User: The target is Armadillo repeat-containing protein 8 from rosids, possibly a single domain of it.

Target sequence: MPTSASTHRPEDLLTRLRSANADADAKLKALREVKNQIIGNRTKKLSYIKLGAVPAVVSVLAATADDCSSVLVQSAAALGSFACGFEAGVQAVLRAGAFPHLLRLLSNSNGKVVSQLI

Starting minibinder: DKLKEAAIKLIIEIFKTYKNENSGTLEYFLKKVMKKLKEIEEENEDDEELQFYIKEFEKFFDS

Folding the sequences together gives this model.
């Protein structure tokens, strides 16, 4: 079994999420990988929280345009994975200021609204 | 709507965790979320999965 360095290092993934100029595809891949690593793994959740992963994901959510729904969905899903059955994860999500952005998602335009504008 | 569904699922997890905590800030946020969810419920009557998650959330708000 190889033990060589991986492009899936938590710090590398978070650098991609924190990058203001990273494209949507790079952010999607990073979000999916973070989510995959933390699901069912409290040790990984804690490690990512200590690295500031939750504020980074909230920042992606806050900075992503309403019409880039794939990034928004994956950001919310990743936050949900941090919070699922894990009080420390829920606290991290709240402390990062996620609530206003979650309200924005609930009020976000859907395909119906976009169709009316066209 | 996948976006609204993802947001509602996260909000459910938050309120499940804080159900036993007496926080005025969380209570205020709960009321704002309920107002938005009633609007979504009315606008998306045909989306059964979304309706399911809205109803699950309403159970936590109901005393």
């Amino acid at each position: 079994m190889p033990t060589s360095a991986s492009t899936h290092r938590p710090e590398d993934l978070l650098t991609r999420l924190r990058s203001a100029n990273a494209d949507a595809d790079a952010k999607l891949k990073a979000l999916r990988e973070v989510k995959n690593q933390i699901i069912g793994n409290r040790t990984k959740k804690l490690s990512y929280i200590k690295l500031g992963a939750v504020p980074a994901v909230v920042s992606v959510l806050a900075a992503t345009a309403d019409d880039c729904s794939s990034v928004l969905v994956q950001s919310a899903a990743a936050l949900g994975s941090f919070a699922c059955g894990f009080e420390a994860g829920v606290q991290a999500v709240l402390r990062a200021g996620a609530f206003p952005h979650l309200l924005r998602l609930l009020s976000n335009s859907n395909g119906k609204v976009v169709s009316q504008l066209i | 709507d996948k976006l609204k569904e993802a947001a509602i699922k996260l909000i459910i997890e938050i309120f499940k965790t804080y159900k036993n905590e007496n926080s005025g800030t969380l209570e205020y946020f709960l009321k704002k979320v309920m107002k938005k969810l009633k609007e979504i419920e009315e606008e998306n009557e045909d989306d059964e999965e979304l309706q399911f998650y809205i109803k699950e959330f309403e159970k936590f708000f109901d005393s």

Every structure and outcome here is a computed picture of the interface, with no laboratory measurement behind it.

What does K4->R/T17->I do to the binder?

Advisor: It is predicted to bind worse. Originally, K4 hydrogen-bonds to the backbone of target N108, and T17 rests against target E87 and V90. The variant cannot be placed reliably, so its contacts offer no explanation.

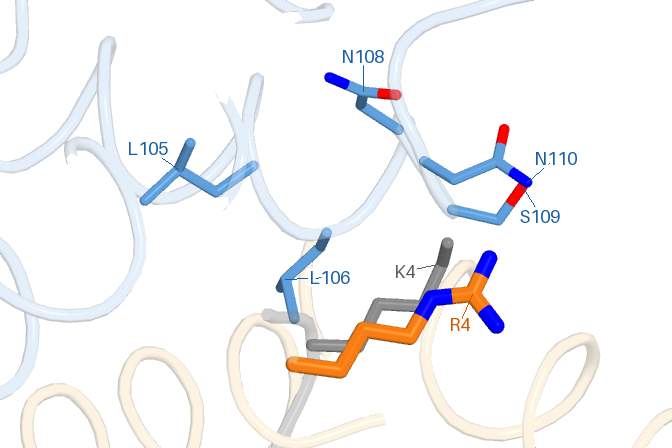
K4->R near target L106 and N108, with the old side chain gray, the new one orange and target residues blue. The close-ups each come from a single predicted structure, whose polar contacts are dashed; the text follows the consensus of the predictions, so the two can differ.

User: What about L10->P/K36->R?

Advisor: Predicted affinity decreases. L10 sits against target L79, G80 and L102, while K36 touches target L106 and hydrogen-bonds to S107. The new pose is uncertain, though proline may disrupt the binder's first helix.

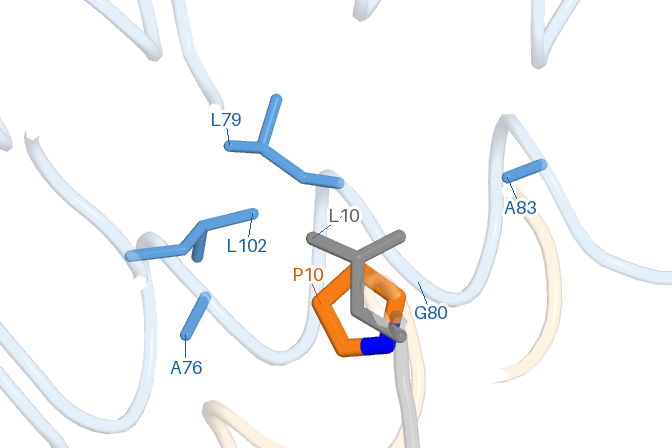
L10->P near target L79, G80 and L102.

User: And F29->E/I54->V?

Advisor: This is expected to be a weaker binder. F29, in the second helix, covers target F99 and L103; I54, in the third, makes no lasting target contact. No trustworthy pose emerges, and neither change can be singled out.

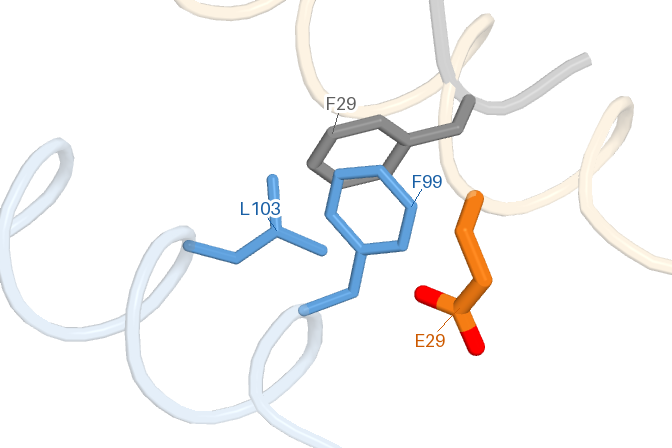
F29->E beside target F99 and L103.

User: How does E13->N/L37->E fare?

Advisor: It is expected to reduce affinity. E13 meets target C84 and hydrogen-bonds to the G85 backbone, and L37 lies against target L106. The variant's placement is unclear, but a charge beside that leucine could be costly. The starting sequence remains the working design.

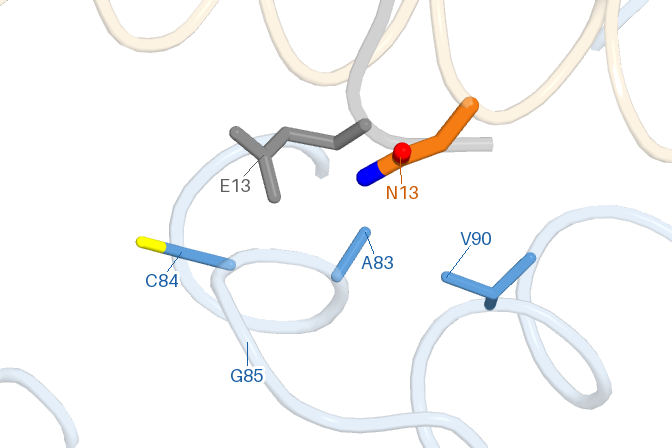
E13->N near target C84 and G85.

User: What happens with I11->L/F29->E?

Advisor: Predicted affinity increases, making this the working design. L11 keeps isoleucine's contacts with target L102 and L106 and adds F99, perhaps because its shape suits this hydrophobic patch. E29 still meets F99 but loses L103. Binder I14 also leaves F99, and K32 loosens from L103. F29->E has now appeared with both outcomes, so its partner seems to matter.

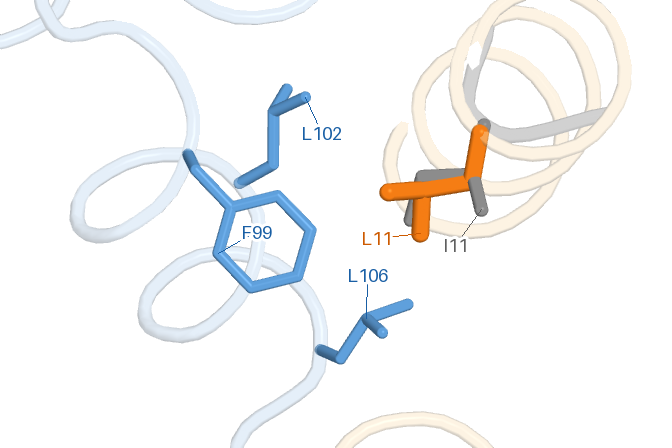
I11->L among target F99, L102 and L106.

User: Next, L3->V/T17->I/N22->H?

Advisor: It is predicted to bind better, and all three changes carry forward. V3 retains target L72, V73 and L105 and adds S69 and N108. Where T17 reaches only target V90 in the preceding design, I17 also meets G85 and E87, plausibly giving more nonpolar cover. Loop residue H22 grazes target E87, whereas N22 has no stable contact. The credit cannot be divided.

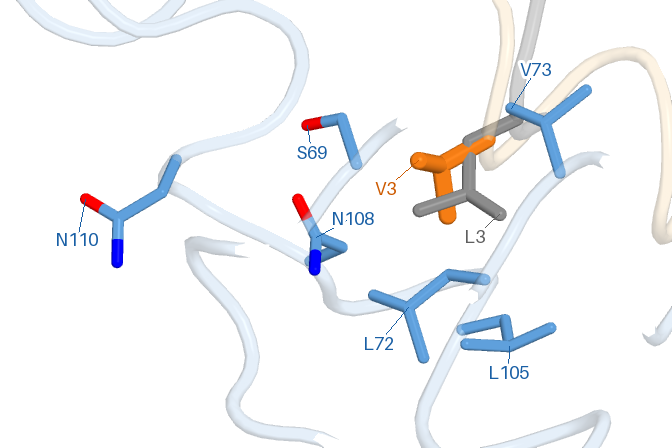
V3, from L3->V, near target S69, L72, V73, L105 and N108.

User: What about I17->P/E29->D?

Advisor: Predicted affinity is about the same, so the working design stands. P17 loses target G85 and only skims E87 and V90, while D29 keeps target F99. Binder L10 gains A76, I14 loses V90 and Y18 loses L94. Binder E21 moves away from the like-charged target E87, which might offset the lost packing.

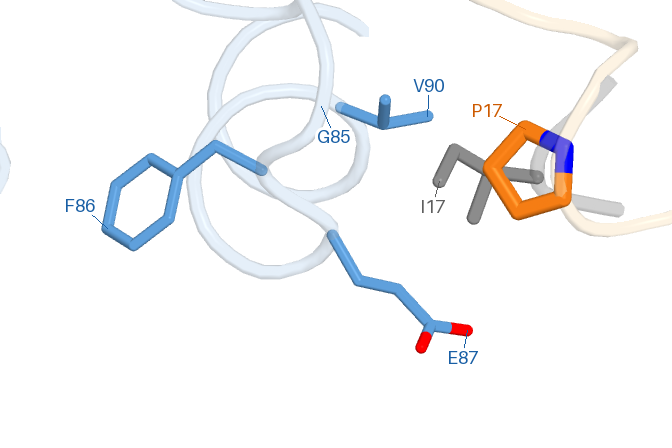
I17->P near target G85, E87 and V90.

User: And D1->E/I17->L?

Advisor: This variant is predicted to bind worse. D1 has a backbone hydrogen bond with target G111 and touches K112; E1 merely brushes V113. L17 keeps target G85 and V90 but trades E87 for F86. Either shift could be responsible.

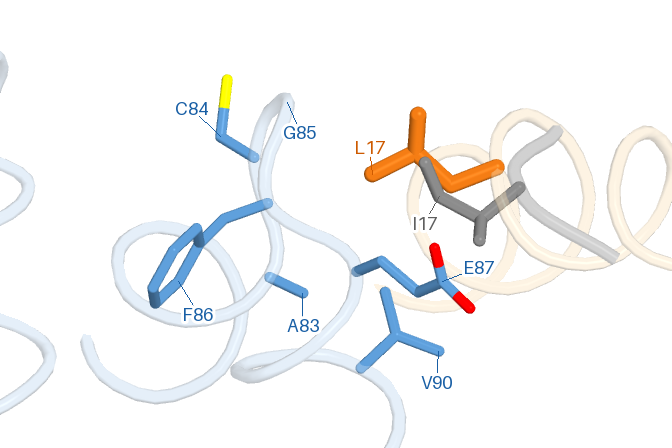
I17->L near target G85, F86, E87 and V90.

User: How about L10->A/K59->R?

Advisor: The pair is expected to enhance affinity and joins the working design. A10 keeps target L102 but gives up L79, and position 59 stays off the interface. Binder L26 gains target L94, while I8, I14 and F15 lose L106, V90 and F99, respectively. These contacts do not readily explain the gain, though alanine, unlike proline, favors a helix and may let it settle differently.

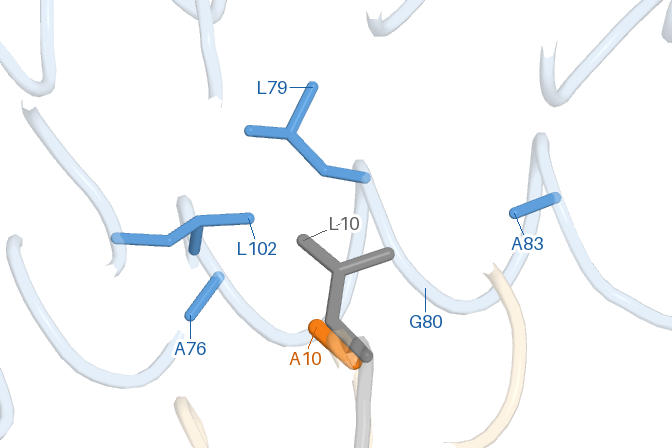
L10->A near target L79 and L102.

User: What does Y18->M/K32->L do?

Advisor: It is expected to be a stronger binder, and both changes stay. Y18 touches target V90, while M18 reaches L94 too, suggesting that a flexible nonpolar chain fits here. L32 lightly touches target F99 as well as the L103 that lysine grazes. Binder F15 regains F99, E21 meets target E87, and H22 hydrogen-bonds to E87.

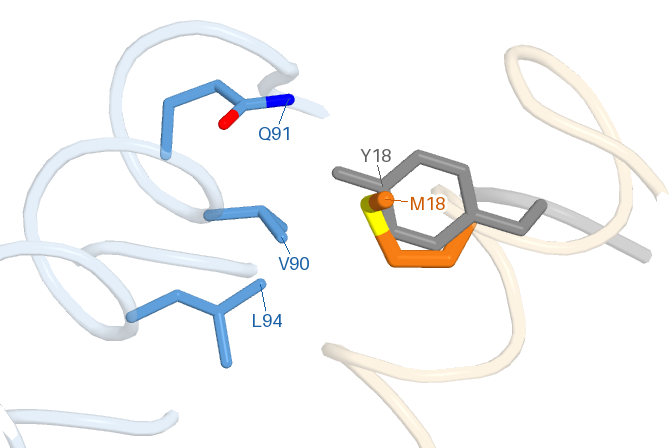
Y18->M beside target V90 and L94.

User: And K4->R/L26->M?

Advisor: Predicted affinity is essentially unchanged, and neither is kept. R4 preserves lysine's contact with target L106 and its hydrogen bond to the N108 backbone, adding some packing against N108. In the loop, M26 sits more firmly on target L94 than L26 does, without a net benefit.

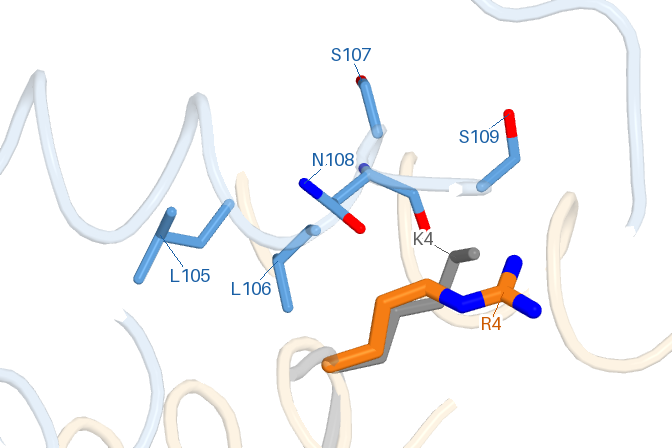
K4->R near target L106 and N108.

User: What about A6->N/E21->N/L32->V?

Advisor: It is predicted to bind about as well, leaving the working design in place. A6's contact with target V73 becomes a light brush of V73, A76 and A77. V32 settles on target L103 but leaves F99. N21 replaces a charge repulsion with a hydrogen bond to target E87, yet binder H22 loses its own bond there, so the effects may cancel.

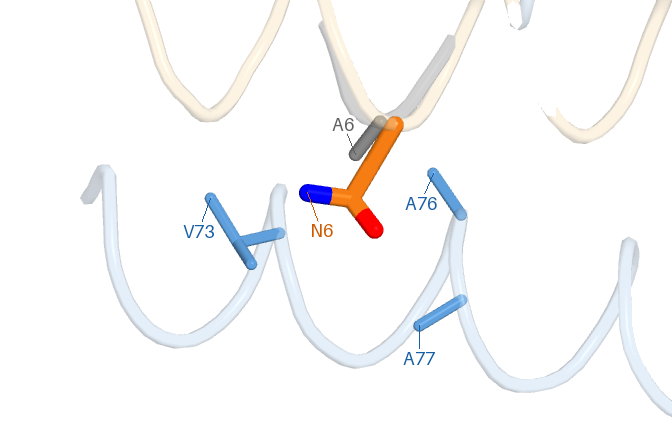
A6->N near target V73, A76 and A77.

User: Next, I17->T/H22->F?

Advisor: Predicted affinity decreases sharply. T17 keeps target V90 and hydrogen-bonds to the backbone of A83 and G85, but loses E87. F22 cannot make histidine's hydrogen bond to E87 and only grazes target Q91. Binder I14 and M18 both lose L94, and E13 loses A83. The new polar bonds apparently cannot make up for all this.

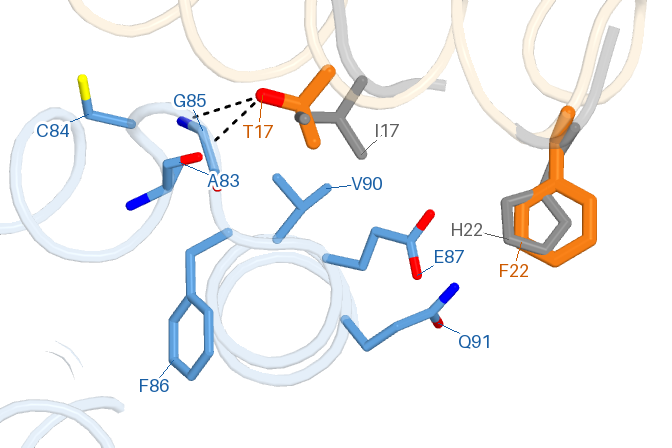
I17->T/H22->F near target A83, G85, E87, V90 and Q91.

User: And I14->E/E29->D?

Advisor: It is expected to be a much weaker binder. I14 rests on target L94, whereas E14 hovers among A83, V90, V93, L94 and L102, all nonpolar. D29 keeps target F99. Binder I17 gains F86, but E21 loses its packing against E87 and H22 its hydrogen bond. Since E29->D appears in an earlier neutral variant, the charge at 14 is the likelier cause.

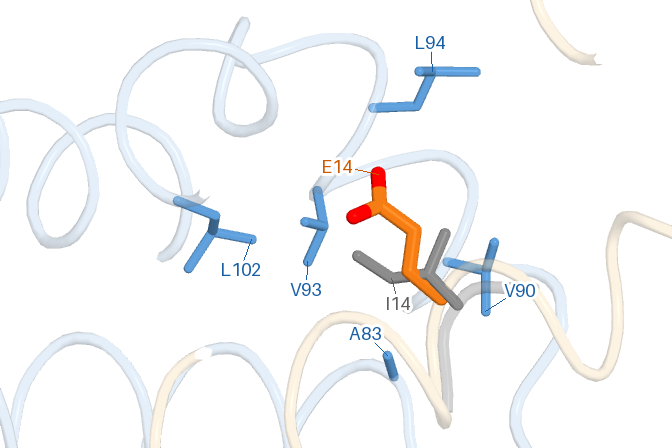
I14->E among target A83, V90, V93, L94 and L102.

User: How does E13->R/I14->V compare?

Advisor: Predicted affinity holds steady, so the working design is unchanged. R13 retains target A83 and C84 and adds G80, hydrogen-bonding to its backbone. V14 preserves the contact with target L94, consistent with this position needing a nonpolar side chain but not necessarily isoleucine.

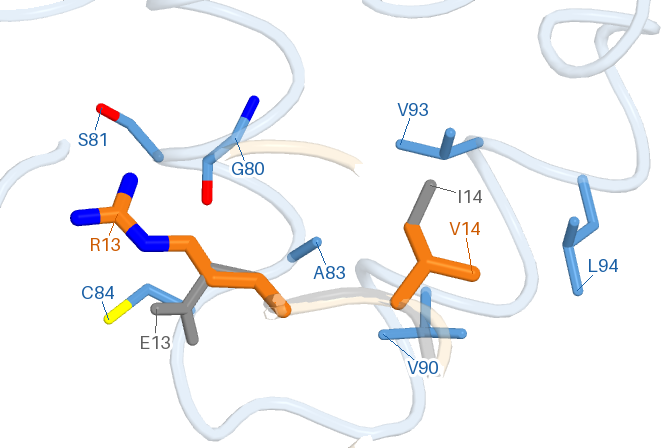
E13->R/I14->V near target G80, A83, C84 and L94.

User: What about I8->V/L26->M?

Advisor: This is predicted to bind better and becomes the working design. V8 has a fainter contact with target L106 than I8, while M26 strengthens the touch on target L94. That may help, but L26->M is neutral alongside K4->R, so methionine alone cannot be credited.

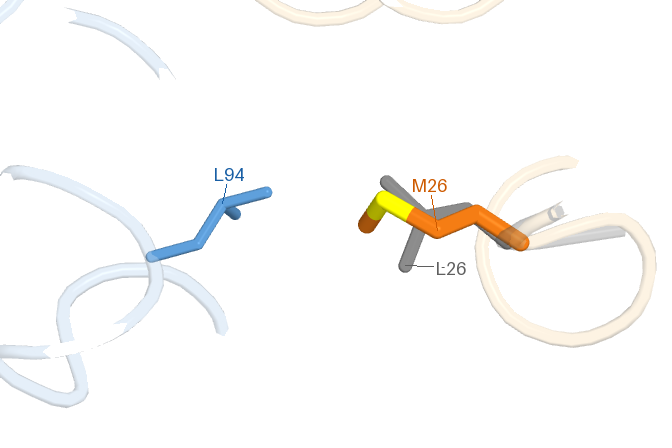
L26->M beside target L94.

User: And K4->R/A7->G?

Advisor: The pair is expected to reduce affinity. R4 touches target L106 and N108 but lacks lysine's hydrogen bond to the N108 backbone. A7 nestles against target L105, whereas G7 only skims A76, L105 and L106. Binder L32 gains L103. Glycine removes a methyl group and tends to loosen helices, which may contribute.

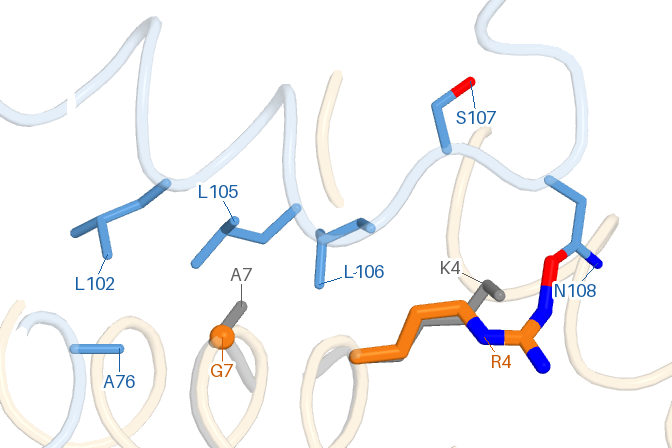
K4->R/A7->G near target A76, L105, L106 and N108.

User: What does D1->N/N20->R do?

Advisor: Predicted affinity decreases. The binder's first residue shifts its faint contacts from target N108 and N110 to G111 and K112. Position 20 has no persistent contact either way, and binder L32 gains target L103. The contacts leave this result unexplained.

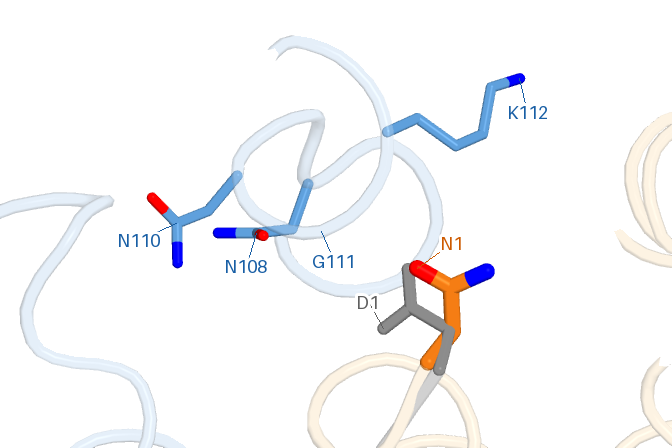
D1->N near target N108, N110, G111 and K112.

User: And E21->Y/V33->W?

Advisor: It is predicted to bind far worse. Y21 still meets target E87, without the repulsion. V33 touches target F99, and the much larger W33 reaches L94 too. Binder K36, L37 and I40 gain L103, while E13 loses A83, I14 loses L94 and M18 loses V90. Tryptophan may be levering the first helix away, though tyrosine's part is not isolated.

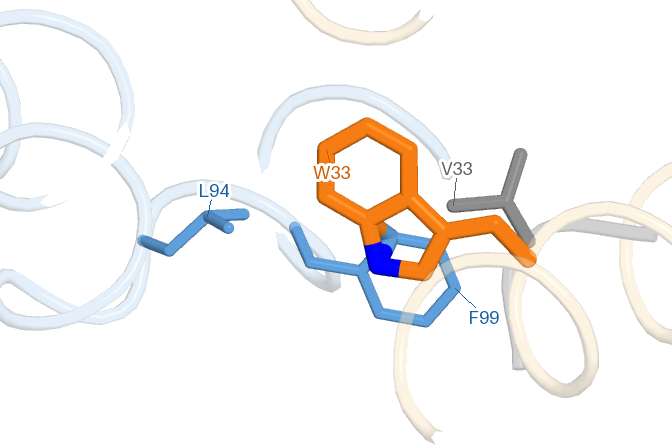
V33->W near target L94 and F99, with the old binder laid onto the new pose.

User: Which design comes out best?

Advisor: The working design that takes up I8->V/L26->M is predicted to bind far better than the start, with a confidently modelled interface. It carries L3->V/I8->V/L10->A/I11->L/T17->I/Y18->M/N22->H/L26->M/F29->E/K32->L/K59->R.

Final sequence: DKVKEAAVKALIEIFKIMKNEHSGTMEYELKLVMKKLKEIEEENEDDEELQFYIKEFERFFDS

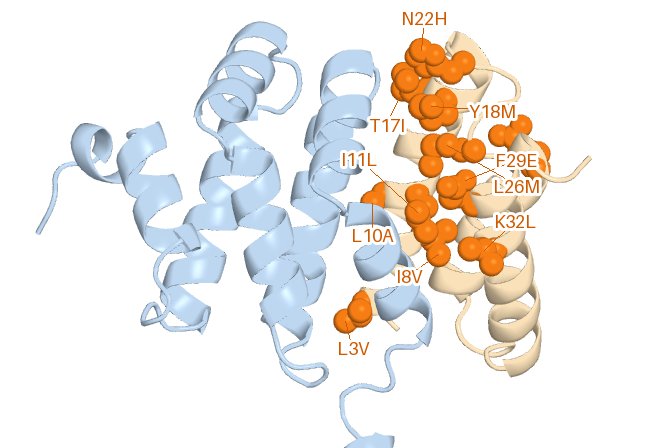
The final complex, with the target pale blue, the binder pale orange and side chains that differ from the start as orange spheres.

User: What does this target want from a binder?

Advisor: The predictions favor a first helix lined with small and medium nonpolar side chains. Binder V3 sits by target L72, V73 and L105; A7 and A10 meet L105 and L102; L11 spans F99, L102 and L106; and I14, I17 and M18 together cover V90 and L94. Loop residue M26 adds to L94, while the second helix brings V33 to F99, and L37 and I40 to L106.

At the edges, the favored design uses hydrogen-bond donors: binder K4 for the target's N108 backbone, H22 for E87 and K36 for S107.

Because the changes come in groups, the cautions are inferences. The predictions argue most strongly against a negative charge at binder position 14, tryptophan at 33 paired with tyrosine at 21, and giving up I17 and H22 together. They also disfavor variants with proline at 10, glycine at 7 or glutamate at 37.